# Editing a helical minibinder against a cytochrome c domain

The target is a cytochrome c domain-containing protein from Betaproteobacteria. Its binding site is built from loops and parts of helices, where methionines and other nonpolar side chains lie among serines, aspartates and exposed backbone.

Target sequence: MSFARTLAATLGASATLACLSTADAASPRCPESRATKKAPDDYLQRKNPVAPEAYKKKVAEEIFFGDGLSIACASCHGAKGDGAGDMASMFDPPPRNFRCKATMADVPDGQVFWVVRFGSPGTSMPPHKHLSDERIWQVVLYLRQLAN

The binder has 68 residues and initially meets the site through its second and third helices.

Starting sequence: MSREEEIAALLRAVADFFEEFGDDPQARRLRRRFLRWYERNKGDKKFLLRVLRFLAAFMRQYAEGRRQ

In silico complex, binder last:
């Protein structure tokens, strides 16, 4: 069985009789120290306006796992949000690991909102301009719960 | 459309993206990784098709964000 790209040799891939890929999910970094471009100040200052009782988990999950009209977050970020989705190895830098409390504690809600809407310059994270503000804020709540 | 015909159409769309965004550093990195991946995986037509469908969708969204 061929492995895409040496499968980050760090996973000890052996192309031998066991035939089991040691490249399960790439081990996600936690914490991550790489810099990404900050959102403009007016976005950085935004607080998520969706109150906890207004959270719509099914809406957030529909977006995260895909609605059939756009790419699913999980394809890159993984079904568990750990940055190890099926497509993660094609992207440099790799997708962010939302399960890392240390990293996510330093990322304001407004930064997350901005990155979802407009993408992240210097990375392959694409914009999701088709999503309404409300729907993005629902996803932000979903992402925060992945670290717990 | 047959699997082979869809693969050819998707490869054309992917190639067109790389030509349009030939000066985009992220697209250049993606092209290198894609070409290596393609050489290793082009014999697995089901897997190839799944990845190409994803890439075409990704590239469409990416391009929307990059056009001024």
């Amino acid at each position: 069985m061929s492995f895409a790209r040496t499968l980050a040799a760090t996973l000890g891939a052996s192309a031998t009789l066991a035939c089991l890929s040691t490249a399960d999910a790439a081990s996600p970094r936690c914490p991550e120290s790489r810099a990404t471009k900050k959102a403009p100040d007016d976005y950085l200052q935004r607080k998520n306006p969706v109150a906890p009782e207004a959270y719509k988990k099914k809406v957030a999950e529909e977006i995260f796992f895909g609605d059939g009209l756009s790419i699913a977050c999980a394809s890159c970020h993984g079904a568990k949000g750990d940055g190890a989705g099926d497509m993660a190895s094609m992207f440099d830098p790799p997708p962010r690991n939302f399960r890392c409390k240390a990293t996510m504690a330093d990322v304001p809600d407004g930064q997350v909102f901005w990155v979802v809407r407009f993408g992240s310059p210097g990375t392959s994270m694409p914009p999701h301009k088709h999503l309404s503000d409300e729907r993005i804020w629902q996803v932000v709540l979903y992402l925060r719960q992945l670290a717990n | 459309m047959s699997r082979e015909e869809e693969i050819a159409a998707l490869l054309r769309a992917v190639a067109d993206f790389f030509e349009e965004f030939g000066d985009d550093p992220q697209a250049r990195r993606l092209r290198r990784r894609f070409l290596r991946w393609y050489e290793r995986n082009k014999g697995d037509k089901k897997f190839l098709l799944r990845v190409l469908r994803f890439l075409a969708a990704f590239m469409r969204q990416y391009a929307e964000g990059r056009r001024q």

Every structure and outcome described here is computed from a model of the interface rather than measured. Each mutant is made from the best design so far and compared with it.

## Arginine 29 to glutamate, leucine 30 to valine, glutamine 61 to isoleucine

Together, these edits seem to diminish predicted affinity greatly, and the mutant cannot be placed reliably on the target. Originally, Arg29 and Leu30 in helix 2 rest against target Asp92 and Met90/Phe91 respectively, while Gln61 in helix 3 hydrogen-bonds to the backbone of target Ile71 and Pro127. Glutamate may repel the aspartate, valine has less reach, and isoleucine's side chain cannot hydrogen-bond. Any of these could contribute. The starting design stays.

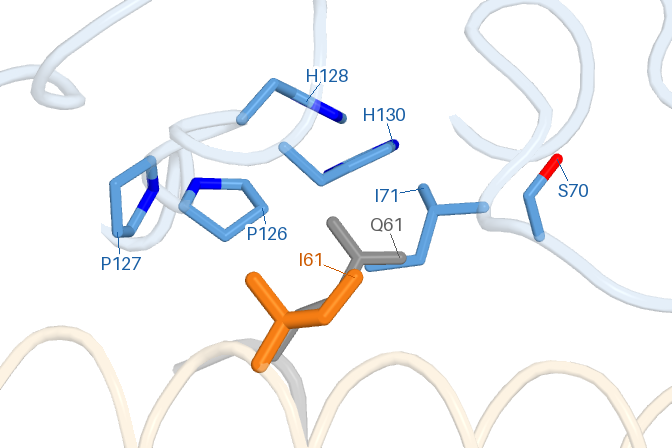
Glutamine 61 to isoleucine, with the old side chain gray, the new one orange, and target residues including Ile71, Pro127 and His128 blue. In every panel, a dashed line is a polar contact in that particular model; a bond that most other predictions lack is treated as absent in the text.

## Phenylalanine 34 to glutamate

Once Glu34 is in helix 2, affinity is predicted to be lower. Neither side chain touches the target consistently, yet the binder shifts. Replacing a nonpolar ring with a charge may disturb the binder's own packing. The edit is dropped.

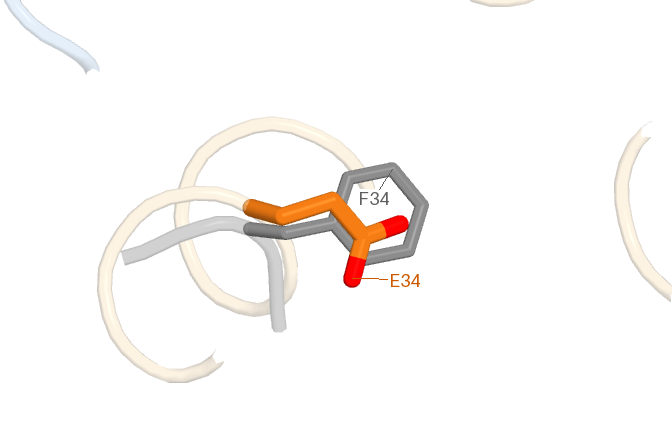
Phenylalanine 34 to glutamate, with no target residue near enough to draw.

## Arginine 33 to asparagine, glycine 43 to arginine, phenylalanine 54 to methionine

This mutant is expected to gain affinity for the target. In helix 2, Asn33 gives up arginine's salt bridge to target Asp92 and hydrogen-bonds to the backbone of target Met90 instead of Ser89. In helix 3, Met54 keeps target Ser75 and Met87 but leaves Ile71 and Phe91. Loop position 43 makes no lasting contact.

The binder resettles, bringing its Phe34, Leu55 and Ala57 against target Met90, Met87 and Ile71 respectively, while its Val51 leaves Met87. Flexible methionine may permit this fit, although no edit is isolated. All three are carried forward.

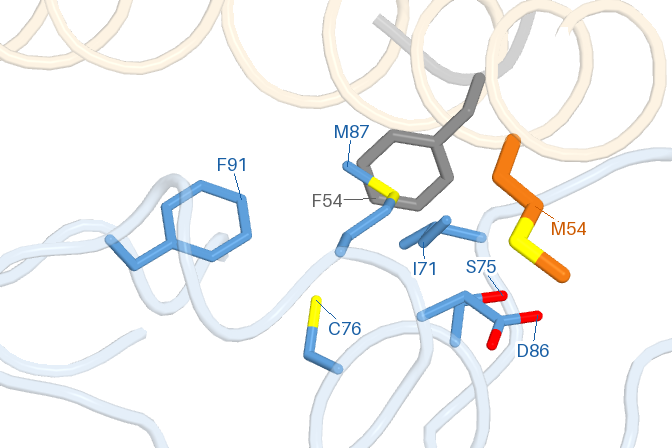
Phenylalanine 54 to methionine among target Ile71, Ser75, Met87 and Phe91.

## Arginine 32 to histidine, arginine 36 to tyrosine, arginine 50 to glutamine

Replacing these arginines seems to diminish modelled affinity. Positions 32 and 36 in helix 2 have no regular target partner. In helix 3, Arg50's salt bridge to target Asp86 becomes a hydrogen bond from neutral glutamine, and binder Ala57 loses target Ile71. The missing charge pair is a plausible cause. The edits are discarded.

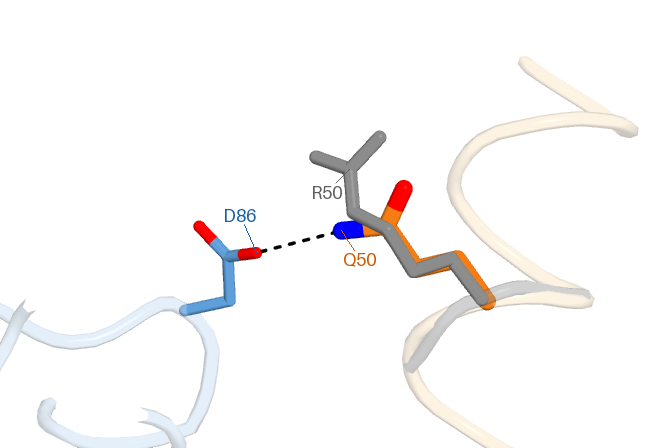
Arginine 50 to glutamine beside target Asp86.

## Phenylalanine 47 to proline, alanine 57 to glutamine, phenylalanine 58 to isoleucine

With these edits in helix 3, predicted affinity is far lower, and no dependable arrangement of the complex emerges. Beforehand, binder Phe47 lies against target Asp86 and binder Ala57 against target Ile71, while binder Phe58 nestles among target Ile71, Met87, Phe91, Ser124 and Pro126. Proline may distort the helix, and isoleucine may underfill that pocket. None of the edits is kept.

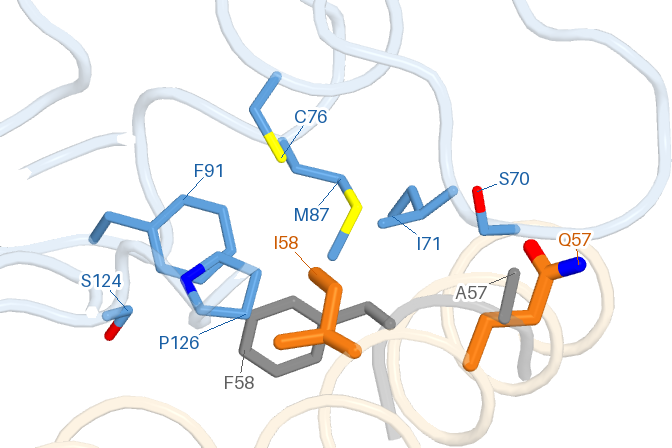
Phenylalanine 58 to isoleucine and alanine 57 to glutamine near target Ile71, Phe91 and Pro126.

## Methionine 54 to tyrosine

The Tyr54 mutant is predicted to lose affinity. Both side chains touch target Ser75 and Met87, so the contacts alone do not explain the loss. A rigid ring may fit less comfortably than a flexible chain. Met54 stays.

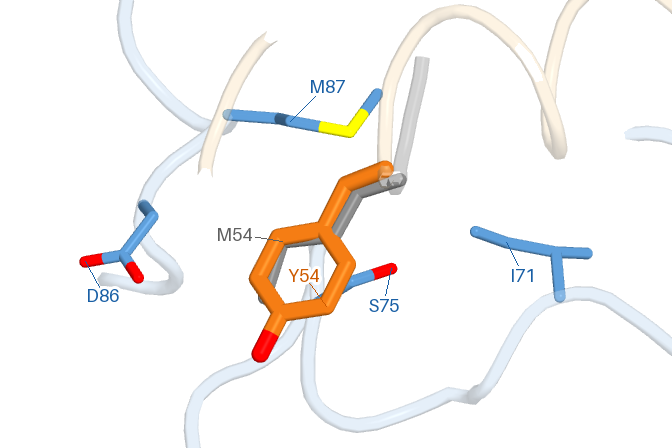
Methionine 54 to tyrosine beside target Ser75 and Met87.

## Tryptophan 37 to tyrosine, methionine 54 to leucine, glutamine 68 to threonine

This combination appears to cut computed affinity sharply. Tyr37 in helix 2 still meets target Met90, and binder Leu54 still meets target Ser75 and Met87. The binder's last residue loses only a glancing contact with target Lys129. However, binder Ala57 and Phe58 both separate from target Ile71, suggesting that altered side-chain shapes loosen packing elsewhere. The mutant is set aside.

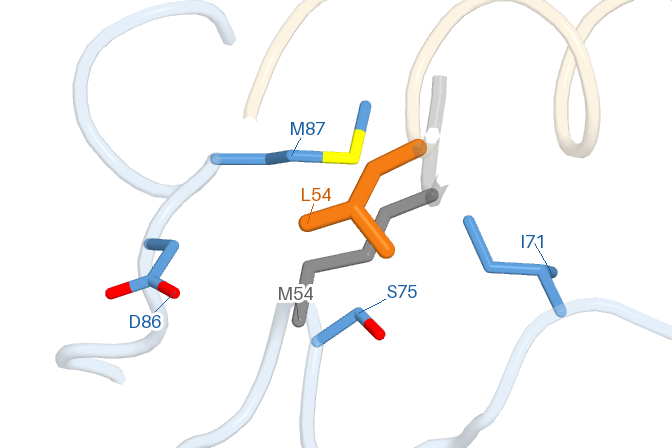
Methionine 54 to leucine near target Ile71, Ser75 and Met87.

## Arginine 50 to histidine, phenylalanine 58 to isoleucine, glutamine 68 to arginine

Once these edits are present, expected affinity is much lower, and the binder's placement becomes uncertain. Mostly neutral histidine is unlikely to replace the salt bridge to target Asp86, and the ring that faced target Phe91 is again missing. Binder Gln68 had little contact to lose. Suspicion falls on positions 50 and 58, and nothing is retained.

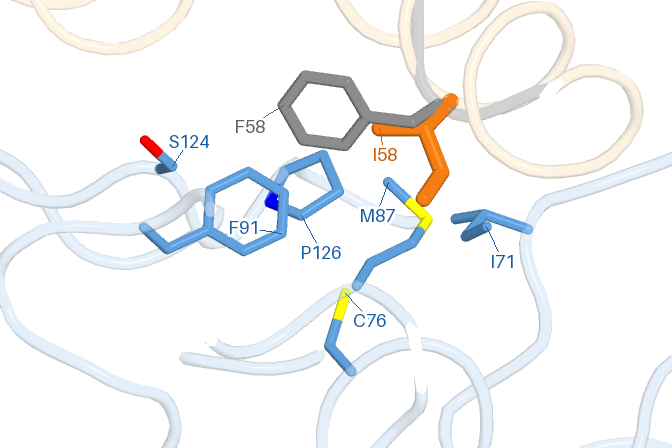
Phenylalanine 58 to isoleucine, overlaid on the earlier pose, among target Ile71, Met87, Phe91 and Pro126.

## Phenylalanine 58 to valine

The Val58 mutant is predicted to lose much of its affinity, with no reliable bound position. This edit isolates position 58. Short, branched valine probably cannot span the pocket from target Ile71 and Met87 to Phe91, Ser124 and Pro126, which would also fit the isoleucine results. Phe58 stays.

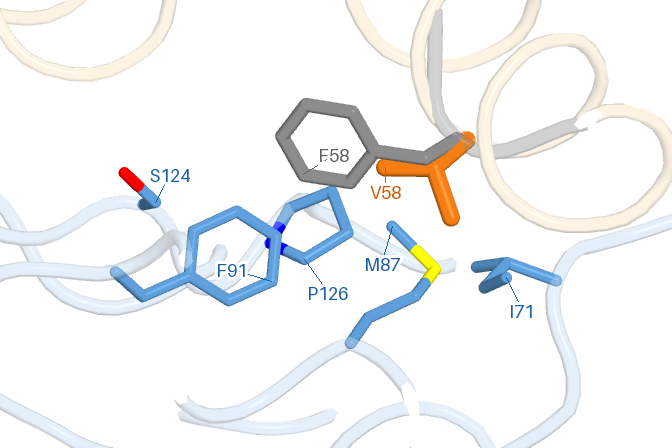
Phenylalanine 58 to valine, overlaid on the earlier pose, among target Ile71, Met87, Phe91, Ser124 and Pro126.

## Arginine 32 to lysine, phenylalanine 47 to leucine, leucine 55 to phenylalanine

These edits seem to leave predicted affinity about intact. In helix 3, Phe55 reaches target Met90 as well as Met87, but Leu47 only grazes target Asp86. Binder Gln26 stops packing against target Thr123, and position 32 remains unengaged. Gains and losses may cancel, and the edits are not adopted.

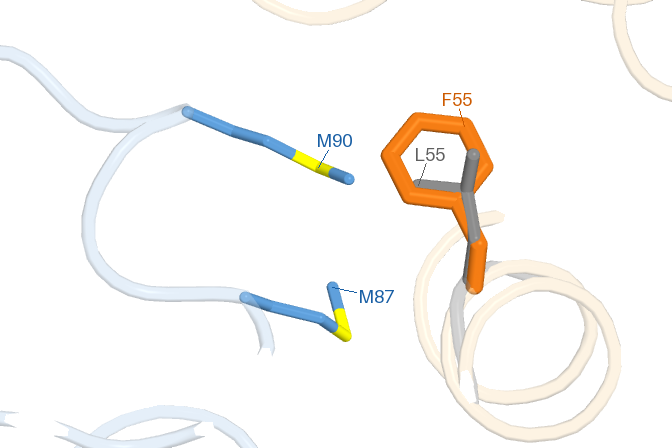
Leucine 55 to phenylalanine beside target Met87 and Met90.

## Arginine 32 to phenylalanine

With Phe32 in the sequence, computed affinity is essentially unchanged. Neither side chain holds a contact with the target, which probably explains why such different chemistries are tolerated. Arg32 remains.

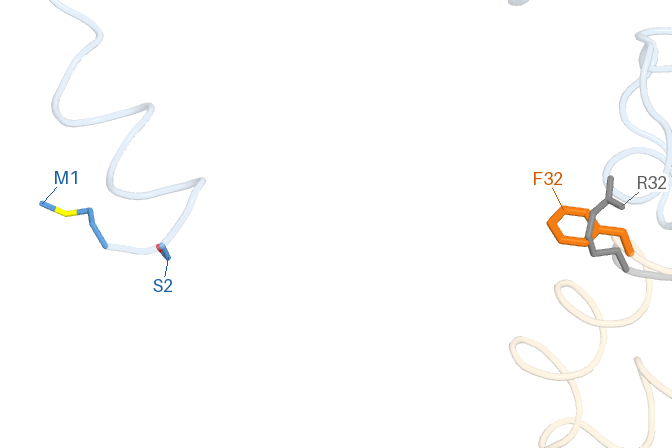
Arginine 32 to phenylalanine near target Met1 and Ser2.

## Glutamate 4 to aspartate, arginine 29 to lysine, arginine 50 to lysine

This mutant is predicted to gain affinity. Every charge is conserved, and Asp4 in helix 1, like the glutamate, has no stable target contact. Binder Lys29 brushes target Asp92 but no longer Gly122, while binder Lys50 preserves the salt bridge to target Asp86. These small differences do not explain the gain. All three edits enter the best design so far.

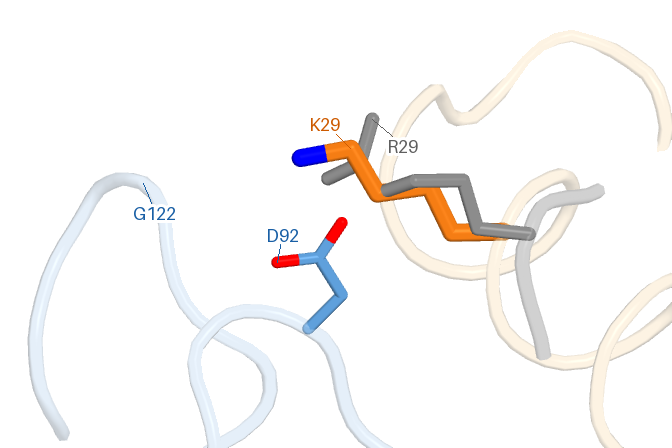
Arginine 29 to lysine near target Asp92 and Gly122.

## Tyrosine 62 to asparagine

Asn62 seems to diminish modelled affinity. Tyr62, in helix 3, only skims target Ser124, and asparagine loses even that. In addition, binder Ala57 leaves target Ile71, and binder Gln61 loses a hydrogen bond to target His128. The tyrosine may therefore help position its neighbours, and it is kept.

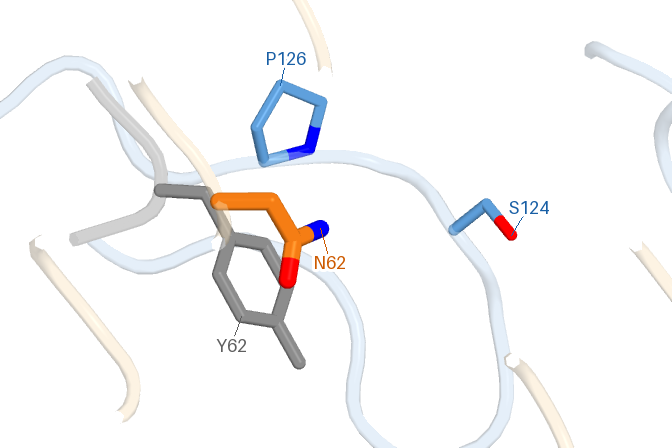
Tyrosine 62 to asparagine near target Ser124 and Pro126.

## Aspartate 4 to arginine, asparagine 33 to phenylalanine, methionine 54 to glutamine

Once these edits are made, predicted affinity is about the same. Binder Phe33 packs against target Met90 and Asp92 but forfeits the backbone hydrogen bond. Binder Gln54 keeps methionine's partners and adds a hydrogen bond to target Ser75, while position 4 stays uninvolved. Elsewhere, binder Val51 gains target Asp86 and binder Phe58 loses target Met87. The exchanges may balance, and none is carried forward.

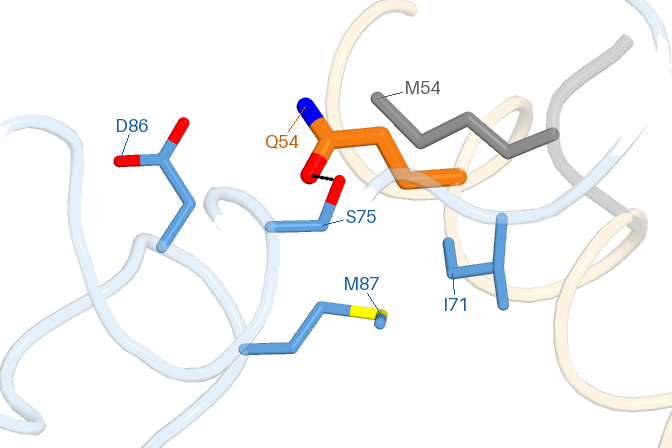
Methionine 54 to glutamine beside target Ser75, Asp86 and Met87.

## Phenylalanine 47 to arginine, methionine 54 to histidine, phenylalanine 58 to isoleucine

This mutant is expected to suffer a large loss of affinity, and its position on the target is unresolved. The edits replace helix 3 side chains that cover target Asp86, Ser75 and the pocket around Phe91. Given the valine result, losing binder Phe58 could suffice, so little can be concluded about Arg47 or His54. All are dropped.

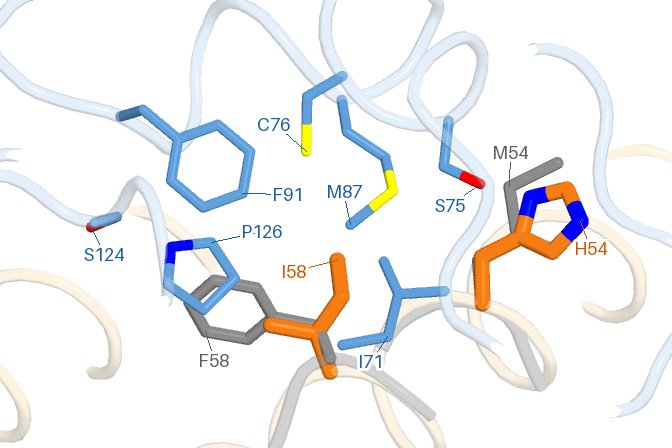
Phenylalanine 58 to isoleucine and methionine 54 to histidine among target Ile71, Ser75, Met87 and Phe91.

## Alanine 57 to leucine

Leu57 seems to enhance predicted affinity. Alanine reaches only target Ile71, whereas leucine lies along the target loop of Gly68, Leu69, Ser70 and Ile71. This broader packing apparently outweighs a lost contact between binder Leu55 and target Met90. The edit is carried forward.

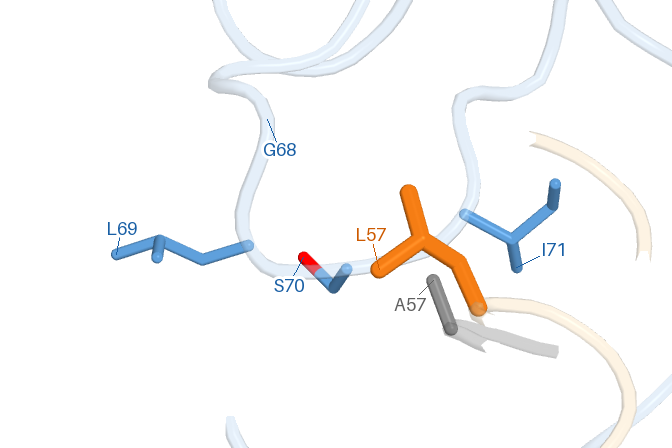
Alanine 57 to leucine beside target Gly68, Leu69, Ser70 and Ile71.

## Methionine 54 to leucine

With Leu54 as the only edit, computed affinity is lower. Leucine retains target Ser75 and Met87 but misses Asp86, which methionine now touches. Together with the tyrosine and glutamine mutants, this suggests a preference for a long, flexible chain over a bulky nonpolar one or a ring. Met54 stays.

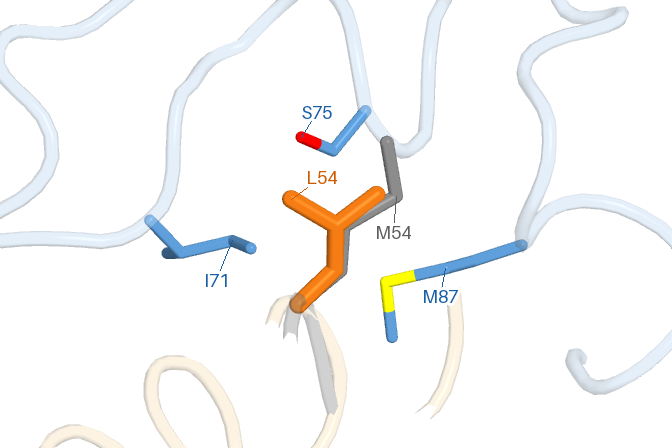
Methionine 54 to leucine near target Ile71, Ser75 and Met87, with the old binder overlaid on the new pose.

## Phenylalanine 47 to tyrosine

The Tyr47 mutant is predicted to gain affinity. Its ring still rests on target Asp86, and the residue now also hydrogen-bonds to that aspartate. The added hydroxyl probably supplies a polar partner without sacrificing packing. The edit is kept.

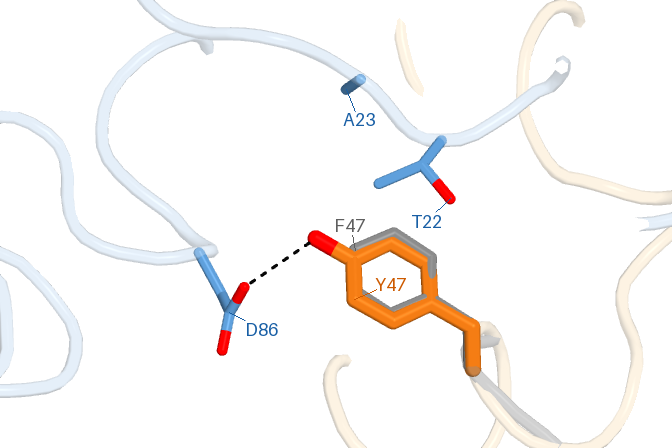
Phenylalanine 47 to tyrosine near target Thr22, Ala23 and Asp86, with the old binder overlaid on the new pose.

## What the target wants from a binder

The best design overall carries Asp4, Lys29, Asn33, Arg43, Tyr47, Lys50, Met54 and Leu57. Its interface is confidently modelled, and it is predicted to bind far better than the start.

Final sequence: MSRDEEIAALLRAVADFFEEFGDDPQARKLRRNFLRWYERNKRDKKYLLKVLRMLALFMRQYAEGRRQ

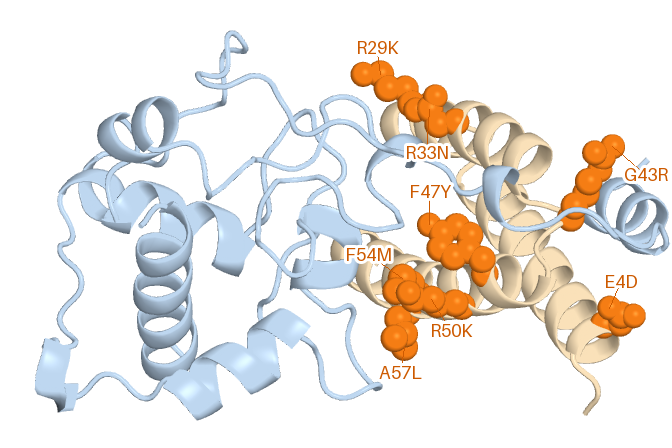
The final complex, with the target pale blue, the binder pale orange, and side chains that differ from the start as orange spheres.

The predictions favor an interface centred on helix 3, with Phe58 filling the pocket of target Ile71, Met87, Phe91, Ser124 and Pro126. Beside it, they favor flexible methionine at 54 and leucine at 57, covering the target loop from Gly68 to Ile71. Target Asp86 appears best served by tyrosine at binder position 47 and, on less direct evidence, a positive charge at 50. Binder Gln61 hydrogen-bonds to the target backbone, with binder Tyr62 probably lending support.

Helix 2 surrounds target Met90 with nonpolar Leu30, Phe34 and Trp37 and hydrogen-bonding Asn33, while its Gln26 bonds to the backbone of target Gly122. Helix 1 adds nonpolar contacts with target Phe3, Ala4 and Leu11, though no edit tests them.

The predictions disfavor branched aliphatic residues at binder position 58 most strongly, and also leucine or tyrosine at 54, glutamate at 34 and asparagine at 62. The last two suggest caution in replacing an aromatic residue simply because it makes little contact with the target.